Substitutions in a minibinder against a Nitratidesulfovibrio solute-binding protein

The target is the solute-binding protein family 3/N-terminal domain-containing protein from Nitratidesulfovibrio.

Target sequence: MPPVHAEGQSARMLVAVSDEWAPRIMAGPDGAAEGICPMVMRKVAEDLGLDVEFGFMPKARRQMGFRRGEINVVPCASPIWEGVLSDVAVYSEPFMMATEMVLVPAGTKGVFRSPGDFAGWRMGTIGGYVYPDGFDAAFEQGMVRREDAYTVTQNLQKLLAGRIDAMIVDDYEAAYWIHKGGWSEGDFRVAYVFADPAPISVMLHASLREFLPTVNASLARMRSNGTLRALFAEYGPQKLAAHLTR

Starting minibinder sequence: MSKAERVLDRKIYNAKQLADSYLKYFDENDSPDDDYDLFLEFMAIGLKEVEEAAKEVKKERKENGLD

A model of the two together, with the target as the first chain:
């Protein structure tokens, strides 16, 4: 007699959603999730014996869906950003950091220790973004001139053309878009590093709390066997990282 | 900035981003009542976090004789 098929026991599905944050998580040409975080999350899902589906949503929609349990994973998140979800979220051990920085052309002189050291400067930003570490206050006061663009690439172009004096960008975004634009990291200097880099974790809905030890074991294995190092080398900063590890 | 002041700055940043993101969401979508109720809950949490961080800065300033 053929074996009886398992009844409709549903495997728990991981529903992993983020906004785009290249190269950490991106929609590929066919809409499939690409980048560091989807690669990590697929290996985690494999170790859990679960399927994972990826989606992209703006932050507000993602947070509401997560609160409701419709979304149960955010593949690369930080507890310092997600305070409104703290009562329904658990976090893995961090597997990477996100460091905001001020980028300038390589030949730029000076020492920059605070937003005030950029007084009178044209600072390249992204429209609609908010900037901590005192920068939004400096923009509101008119101390530093906020110069919005639509994309990191546009700000990199403006910076090298001398149309802005500096730009704010995180370390992995900078490296990715510098390379995609055909520039060298050596064309730039890290003038200022924001305090309190964000630890990046897999954020799980509290209903998945029982899986957290396995998620952490999976991340530890990827760290020890070189998987994470290979991903960071493929997508991450190289010359710029020397300034970030000091 | 002190550590307490940096925490306050982060909480203010989070509250601003929350407000801007959700107002844009509501401008772009019809807003079911339960979405608006969630927004109200999230704003209250975000503003409470700012308040608590501000209390820590005030406590630090009092301890340093700046009040």
């Amino acid at each position: 007699m053929p074996p009886v098929h398992a009844e409709g026991q549903s495997a728990r599905m991981l529903v992993a959603v983020s906004d785009e944050w290249a190269p950490r998580i991106m929609a590929g040409p066919d809409g499939a999730a690409e980048g560091i975080c989807p690669m990590v999350m697929r290996k985690v899902a494999e170790d859990l014996g679960l399927d994972v589906e990826f989606g992209f949503m703006p932050k507000a929609r993602r947070q509401m869906g997560f609160r409701r349990g419709e979304i149960n994973v955010v593949p690369c998140a930080s507890p310092i950003w997600e305070g409104v979800l703290s009562d329904v979220a658990v976090y893995s051990e961090p597997f990477m950091m996100a460091t905001e920085m001020v980028l300038v052309p390589a030949g730029t002189k000076g020492v920059f220790r605070s937003p005030g050291d950029f007084a009178g400067w044209r600072m390249g930003t992204i429209g609609g973004y908010v900037y901590p570490d005192g920068f939004d206050a400096a923009f509101e006061q008119g101390m530093v001139r906020r110069e919005d663009a639509y994309t990191v690439t546009q700000n990199l172009q403006k910076l090298l053309a001398g149309r802005i004096d500096a730009m704010i960008v995180d370390d992995y975004e900078a490296a990715y878009w510098i390379h995609k634009g055909g520039w060298s990291e050596g064309d730039f200097r890290v003038a200022y590093v924001f305090a309190d880099p964000a630890p990046i974790s897999v954020m799980l809905h509290a209903s998945l709390r029982e899986f957290l030890p396995t998620v952490n074991a999976s991340l530890a294995r990827m760290r020890s066997n070189g998987t994470l190092r290979a991903l960071f080398a493929e997508y991450g900063p190289q010359k710029l990282a020397a300034h970030l590890t000091r | 900035m002190s550590k307490a002041e940096r925490v306050l700055d982060r909480k203010i940043y989070n509250a601003k981003q929350l407000a801007d993101s959700y107002l844009k969401y509501f401008d772009e979508n019809d807003s079911p009542d339960d979405d608006y109720d969630l927004f109200l809950e999230f704003m209250a949490i975000g503003l409470k976090e700012v308040e608590e961080a501000a209390k820590e800065v005030k406590k630090e300033r009092k301890e340093n004789g700046l009040d």

All structures and effects on binding described here are computed rather than measured.

In the first round, Q17K and E49S in the binder produce weaker predicted binding than the starting sequence. Binder Q17, on the first helix, originally rests against target V130, while binder E49, on the second, grazes target G83. The variant cannot be placed reliably on the target, and neither substitution can be blamed alone. The starting sequence remains the working design.

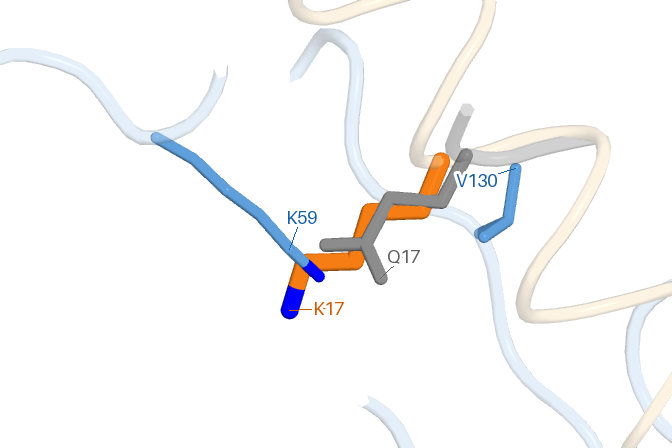
Binder Q17K near target K59 and V130, with the old side chain gray, the new one orange and target residues blue. Here and below, any dashes link polar atoms that lie close in one sampled model; the text goes by what most predictions agree on, which may be fewer bonds.

Variant L18F, modelled against the target, shows about the same affinity. The leucine, on the first helix, only brushes target Q63 and V84, whereas the phenylalanine lies against target A60 and M64. Binder N14 and S21 gain contacts while Y22 and Y25 lose some, suggesting an even trade. The working design keeps leucine.

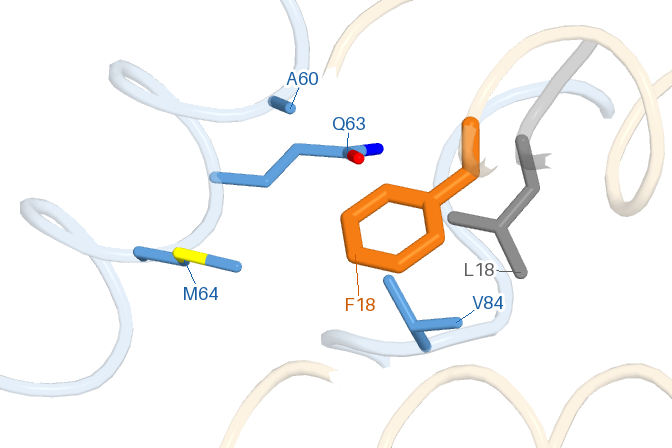
Binder L18F with target A60, Q63, M64 and V84.

In silico, the affinity of the K16R and E49K variant falls far below that of the working design, and both substitutions are dropped. Binder K16 forms a salt bridge from the first helix to target D136. Arginine preserves that charge, whereas lysine at binder position 49 reverses one beside target G83. With no dependable model of the complex, the cause remains open.

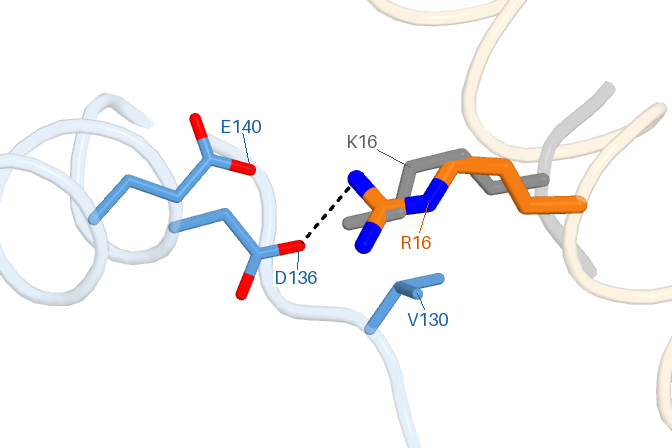
Binder K16R with target V130, D136 and E140.

What Y22H and P32S produce is tighter predicted binding, and both enter the working design. On the first helix, histidine keeps the tyrosine's contact with target A60 and its hydrogen bond to target Q63, though not its bond to the A60 backbone. The serine, in a binder loop, lightly touches target R68, where proline had no steady contact. Either change could be responsible.

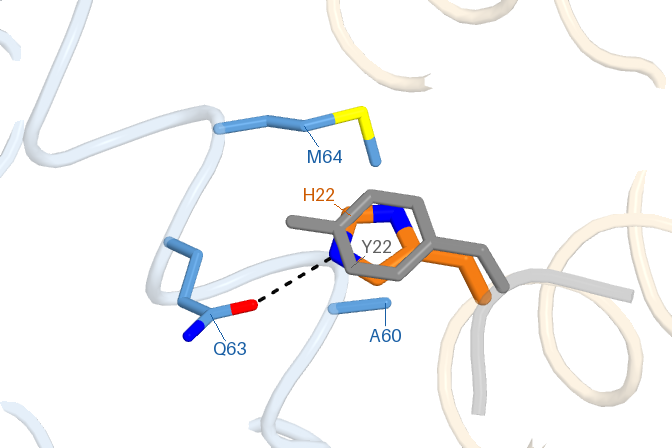
Binder Y22H with target A60, Q63 and M64.

The variant with R10F and L38W shows a large loss in predicted affinity and is set aside. Binder R10 skims target I80, W81, P132 and D196, while binder L38, on the second helix, nestles against target M64, R67 and R68. No trustworthy bound arrangement emerges. Tryptophan may be too bulky here, although this round does not isolate it.

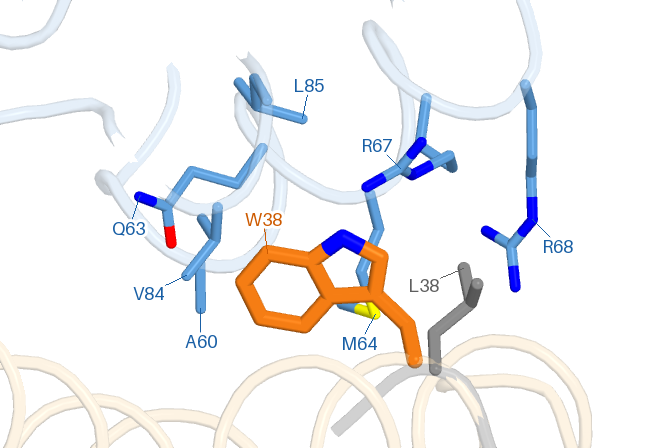
Binder L38W, laid onto the earlier design's pose, with target residues including M64, R67 and R68.

In silico, the D35W variant's affinity declines steeply relative to the working design. Binder D35, on the second helix, lies against target M64 and forms a salt bridge with target R68. The variant's placement is uncertain, but a large neutral ring cannot supply that charge pairing, which plausibly explains the decline. Aspartate stays.

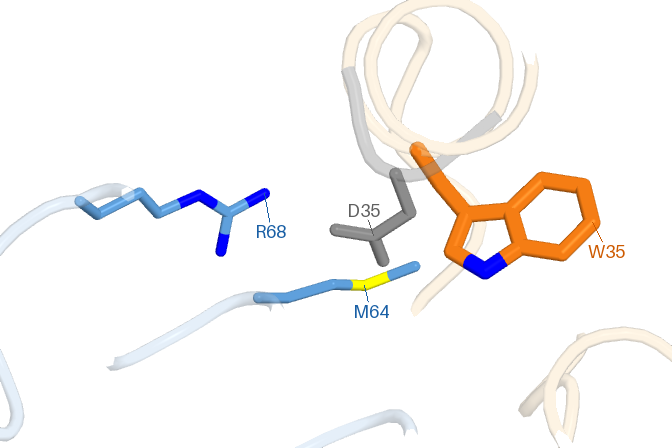
Binder D35W with target M64 and R68.

L38F produces much weaker predicted binding and is not kept. As with tryptophan, no reliable complex results. Because this substitution stands alone, it supports the inference that the space beside target M64, R67 and R68 suits a branched aliphatic side chain better than a rigid aromatic ring.

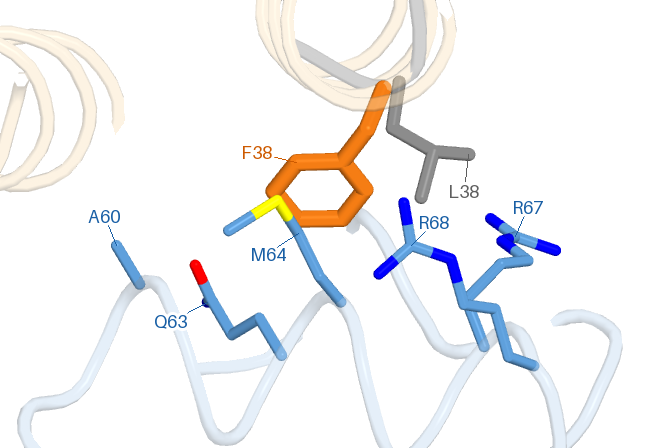
Binder L38F, laid onto the earlier design's pose, with target A60, Q63, M64, R67 and R68.

Variant S21D, modelled against the target, gains affinity and becomes the working design. The serine, on the first helix, scarcely reaches target K59 and A60. Aspartate settles against that lysine, and binder L18 now leans on target V84. Attraction between opposite charges probably helps, although no salt bridge appears.

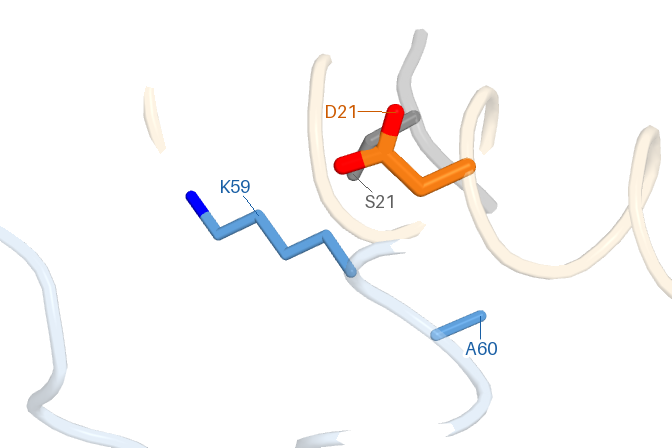
Binder S21D with target K59 and A60.

Computed affinity for H22N declines relative to the working design, so histidine is retained. Binder H22 by now sits against target A60 and M64 and hydrogen bonds to target Q63. Asparagine loses the bond and only grazes the other two residues, while binder L18, D21 and E49 also lose contacts. The smaller amide seems unable to replace the ring.

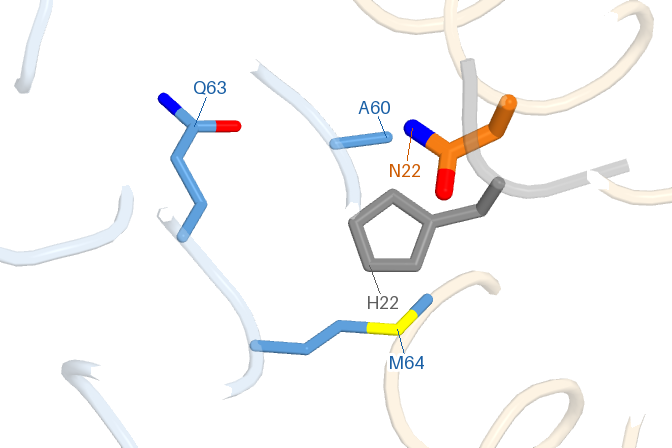
Binder H22N with target A60, Q63 and M64.

What G46A and E49M produce together is tighter predicted binding, and both are carried forward. On the second helix, alanine makes only glancing contact with target V84, as glycine did, and methionine takes over the glutamate's contact with target G83. These contacts do not explain the gain. Alanine may steady the helix, or methionine may suit this uncharged spot better.

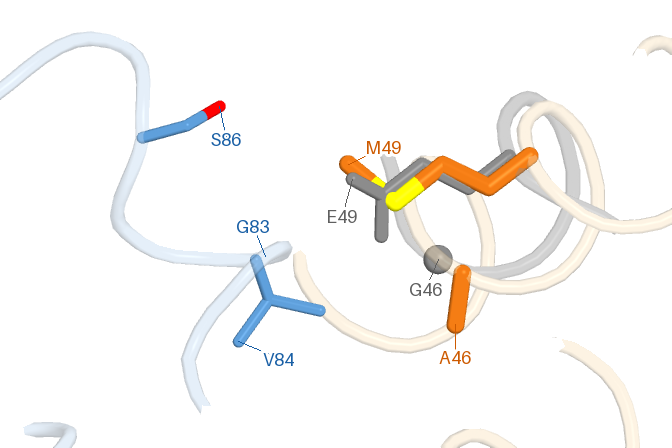
Binder G46A and E49M with target G83, V84 and S86.

The variant with D9E and D34P shows a large loss in modelled affinity and is discarded. Glutamate, on the first helix, improves on the aspartate's faint contacts, lying against target P132 and D133 and hydrogen bonding to the backbone of target D133 and G134. Binder position 34 stays at the fringe of target R68. The contacts thus leave the loss unexplained, though proline might disturb the second helix.

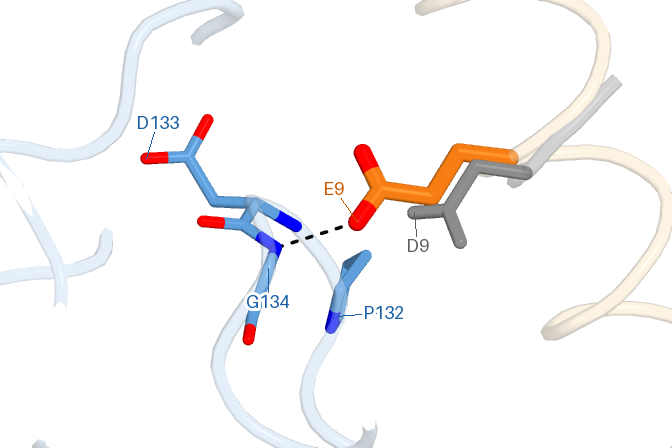
Binder D9E with target P132, D133 and G134.

In silico, affinity with R10D and H22L drops far below that of the working design, which stands unchanged. Binder R10 now rests on target I80, and aspartate would bring negative charge near target D196. Leucine cannot reproduce the histidine's hydrogen bond to target Q63. Either could matter, but the variant yields no credible complex to inspect.

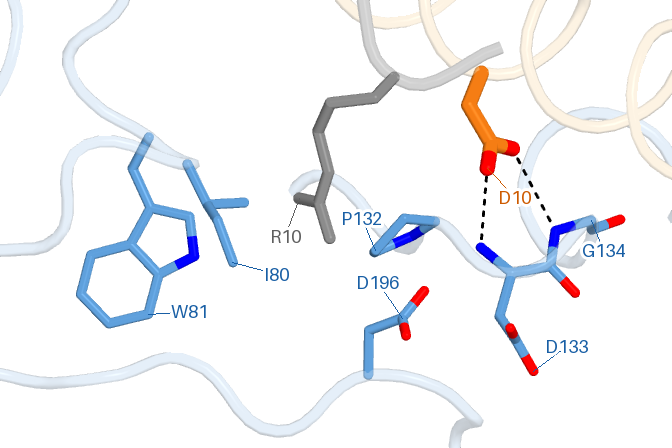
Binder R10D with target residues including I80, W81, P132 and D196.

H22D and F42Y produce much weaker predicted binding, and neither is adopted. Binder F42, on the second helix, is surrounded by target Q63, M64, R67, V84 and L85, where an added hydroxyl may be hard to accommodate. Aspartate, meanwhile, removes the ring at binder position 22. The bound geometry is unresolved, and the two effects cannot be separated.

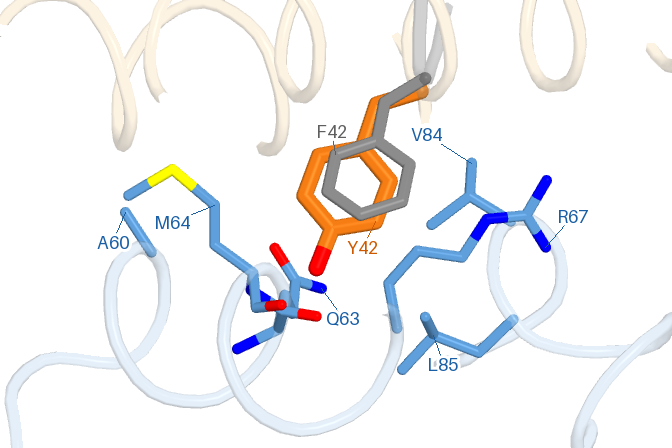
Binder F42Y, laid onto the earlier design's pose, with target residues including Q63, M64, R67, V84 and L85.

Variant Y13L, modelled against the target, gains affinity and becomes the working design. Leucine, on the first helix, keeps the tyrosine's contacts with target V130 and P132 and adds one with target D136. A compact aliphatic side chain may fit this largely nonpolar patch more closely.

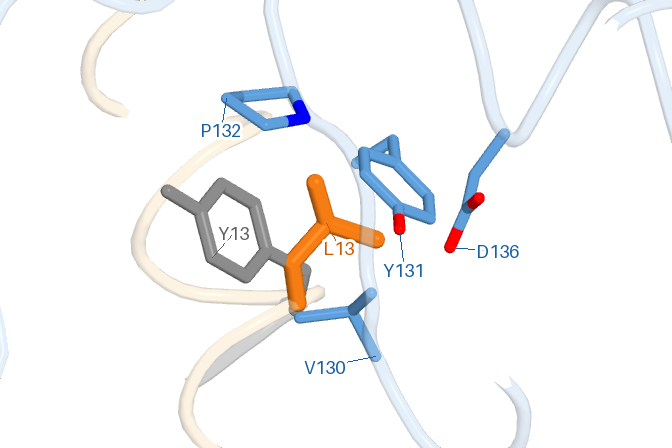
Binder Y13L with target V130, Y131, P132 and D136.

Computed affinity for H22Q falls sharply relative to the working design, and histidine again stays. Like asparagine, glutamine loses the hydrogen bond to target Q63 and merely brushes target A60 and M64. Binder D34 gains a salt bridge with target R68, but binder L18 and Y25 lose their contacts with target V84 and P58, respectively. A longer amide is apparently no substitute for the ring either.

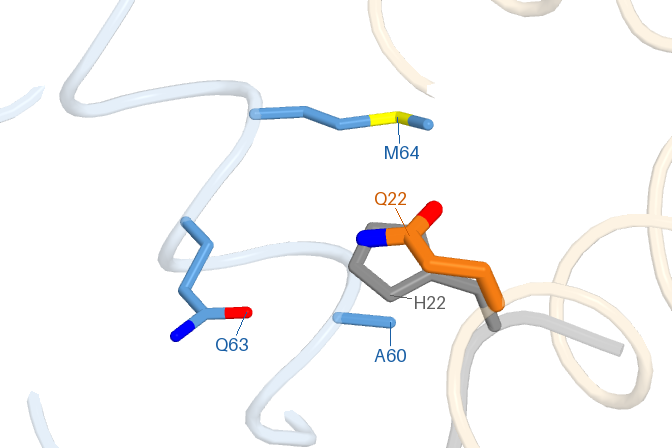
Binder H22Q with target A60, Q63 and M64.

What K16H and E41L produce is much weaker predicted binding, so the pair is rejected. Binder K16 now only skims target V130, and binder E41, on the second helix, lies near the like-charged target D87. Removing that charge might be expected to help, so the earlier contacts do not explain the result, and the variant's own cannot be reliably assigned.

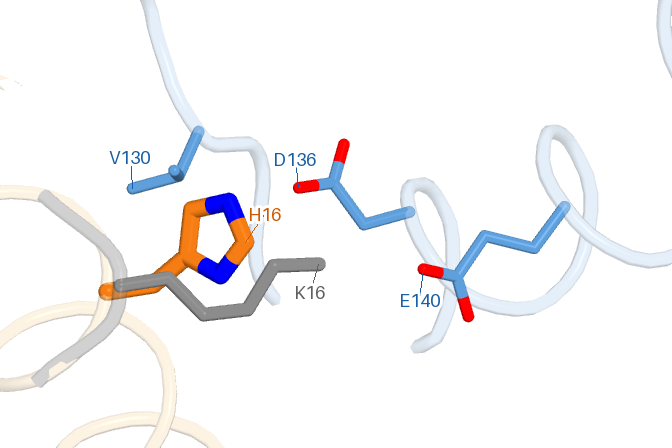
Binder K16H, laid onto the earlier design's pose, with target V130, D136 and E140.

The best design of the series carries Y13L, S21D, Y22H, P32S, G46A and E49M. It is predicted to bind far better than the start, with a confidently modelled interface.

Final sequence: MSKAERVLDRKILNAKQLADDHLKYFDENDSSDDDYDLFLEFMAIALKMVEEAAKEVKKERKENGLD

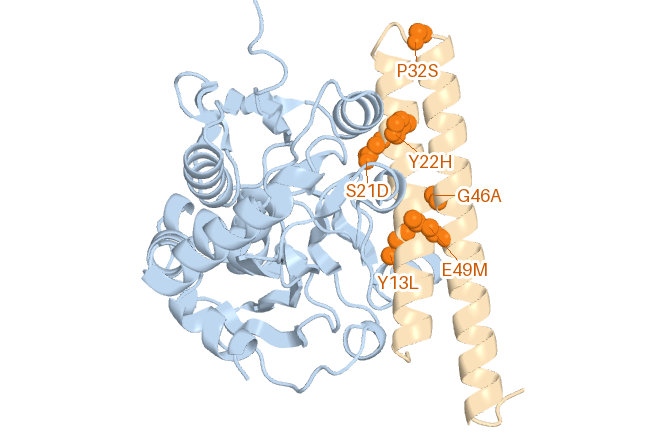
The final complex, with the target pale blue, the binder pale orange and side chains that differ from the start as orange spheres.

The predictions favor a binder whose two helices together cover the target helix bearing A60, Q63, M64, R67 and R68. On the binder, that means histidine at 22 for packing and hydrogen bonding, leucine at 38, and probably phenylalanine at 42, supported by the untested Y25 and F26. Aspartates at binder positions 21 and 35 complement target K59 and R68. Leucine is preferred to tyrosine at binder position 13, against target V130 and P132, and binder A46 and M49 are favored as a pair beside target G83 and V84.

The predictions disfavor aromatic rings at binder position 38, amides at 22 and tryptophan at 35. Proline at 34, tyrosine at 42 and the replacements tried for binder D9, R10, K16, Q17 and E41 also warrant caution, although each appears only alongside another substitution.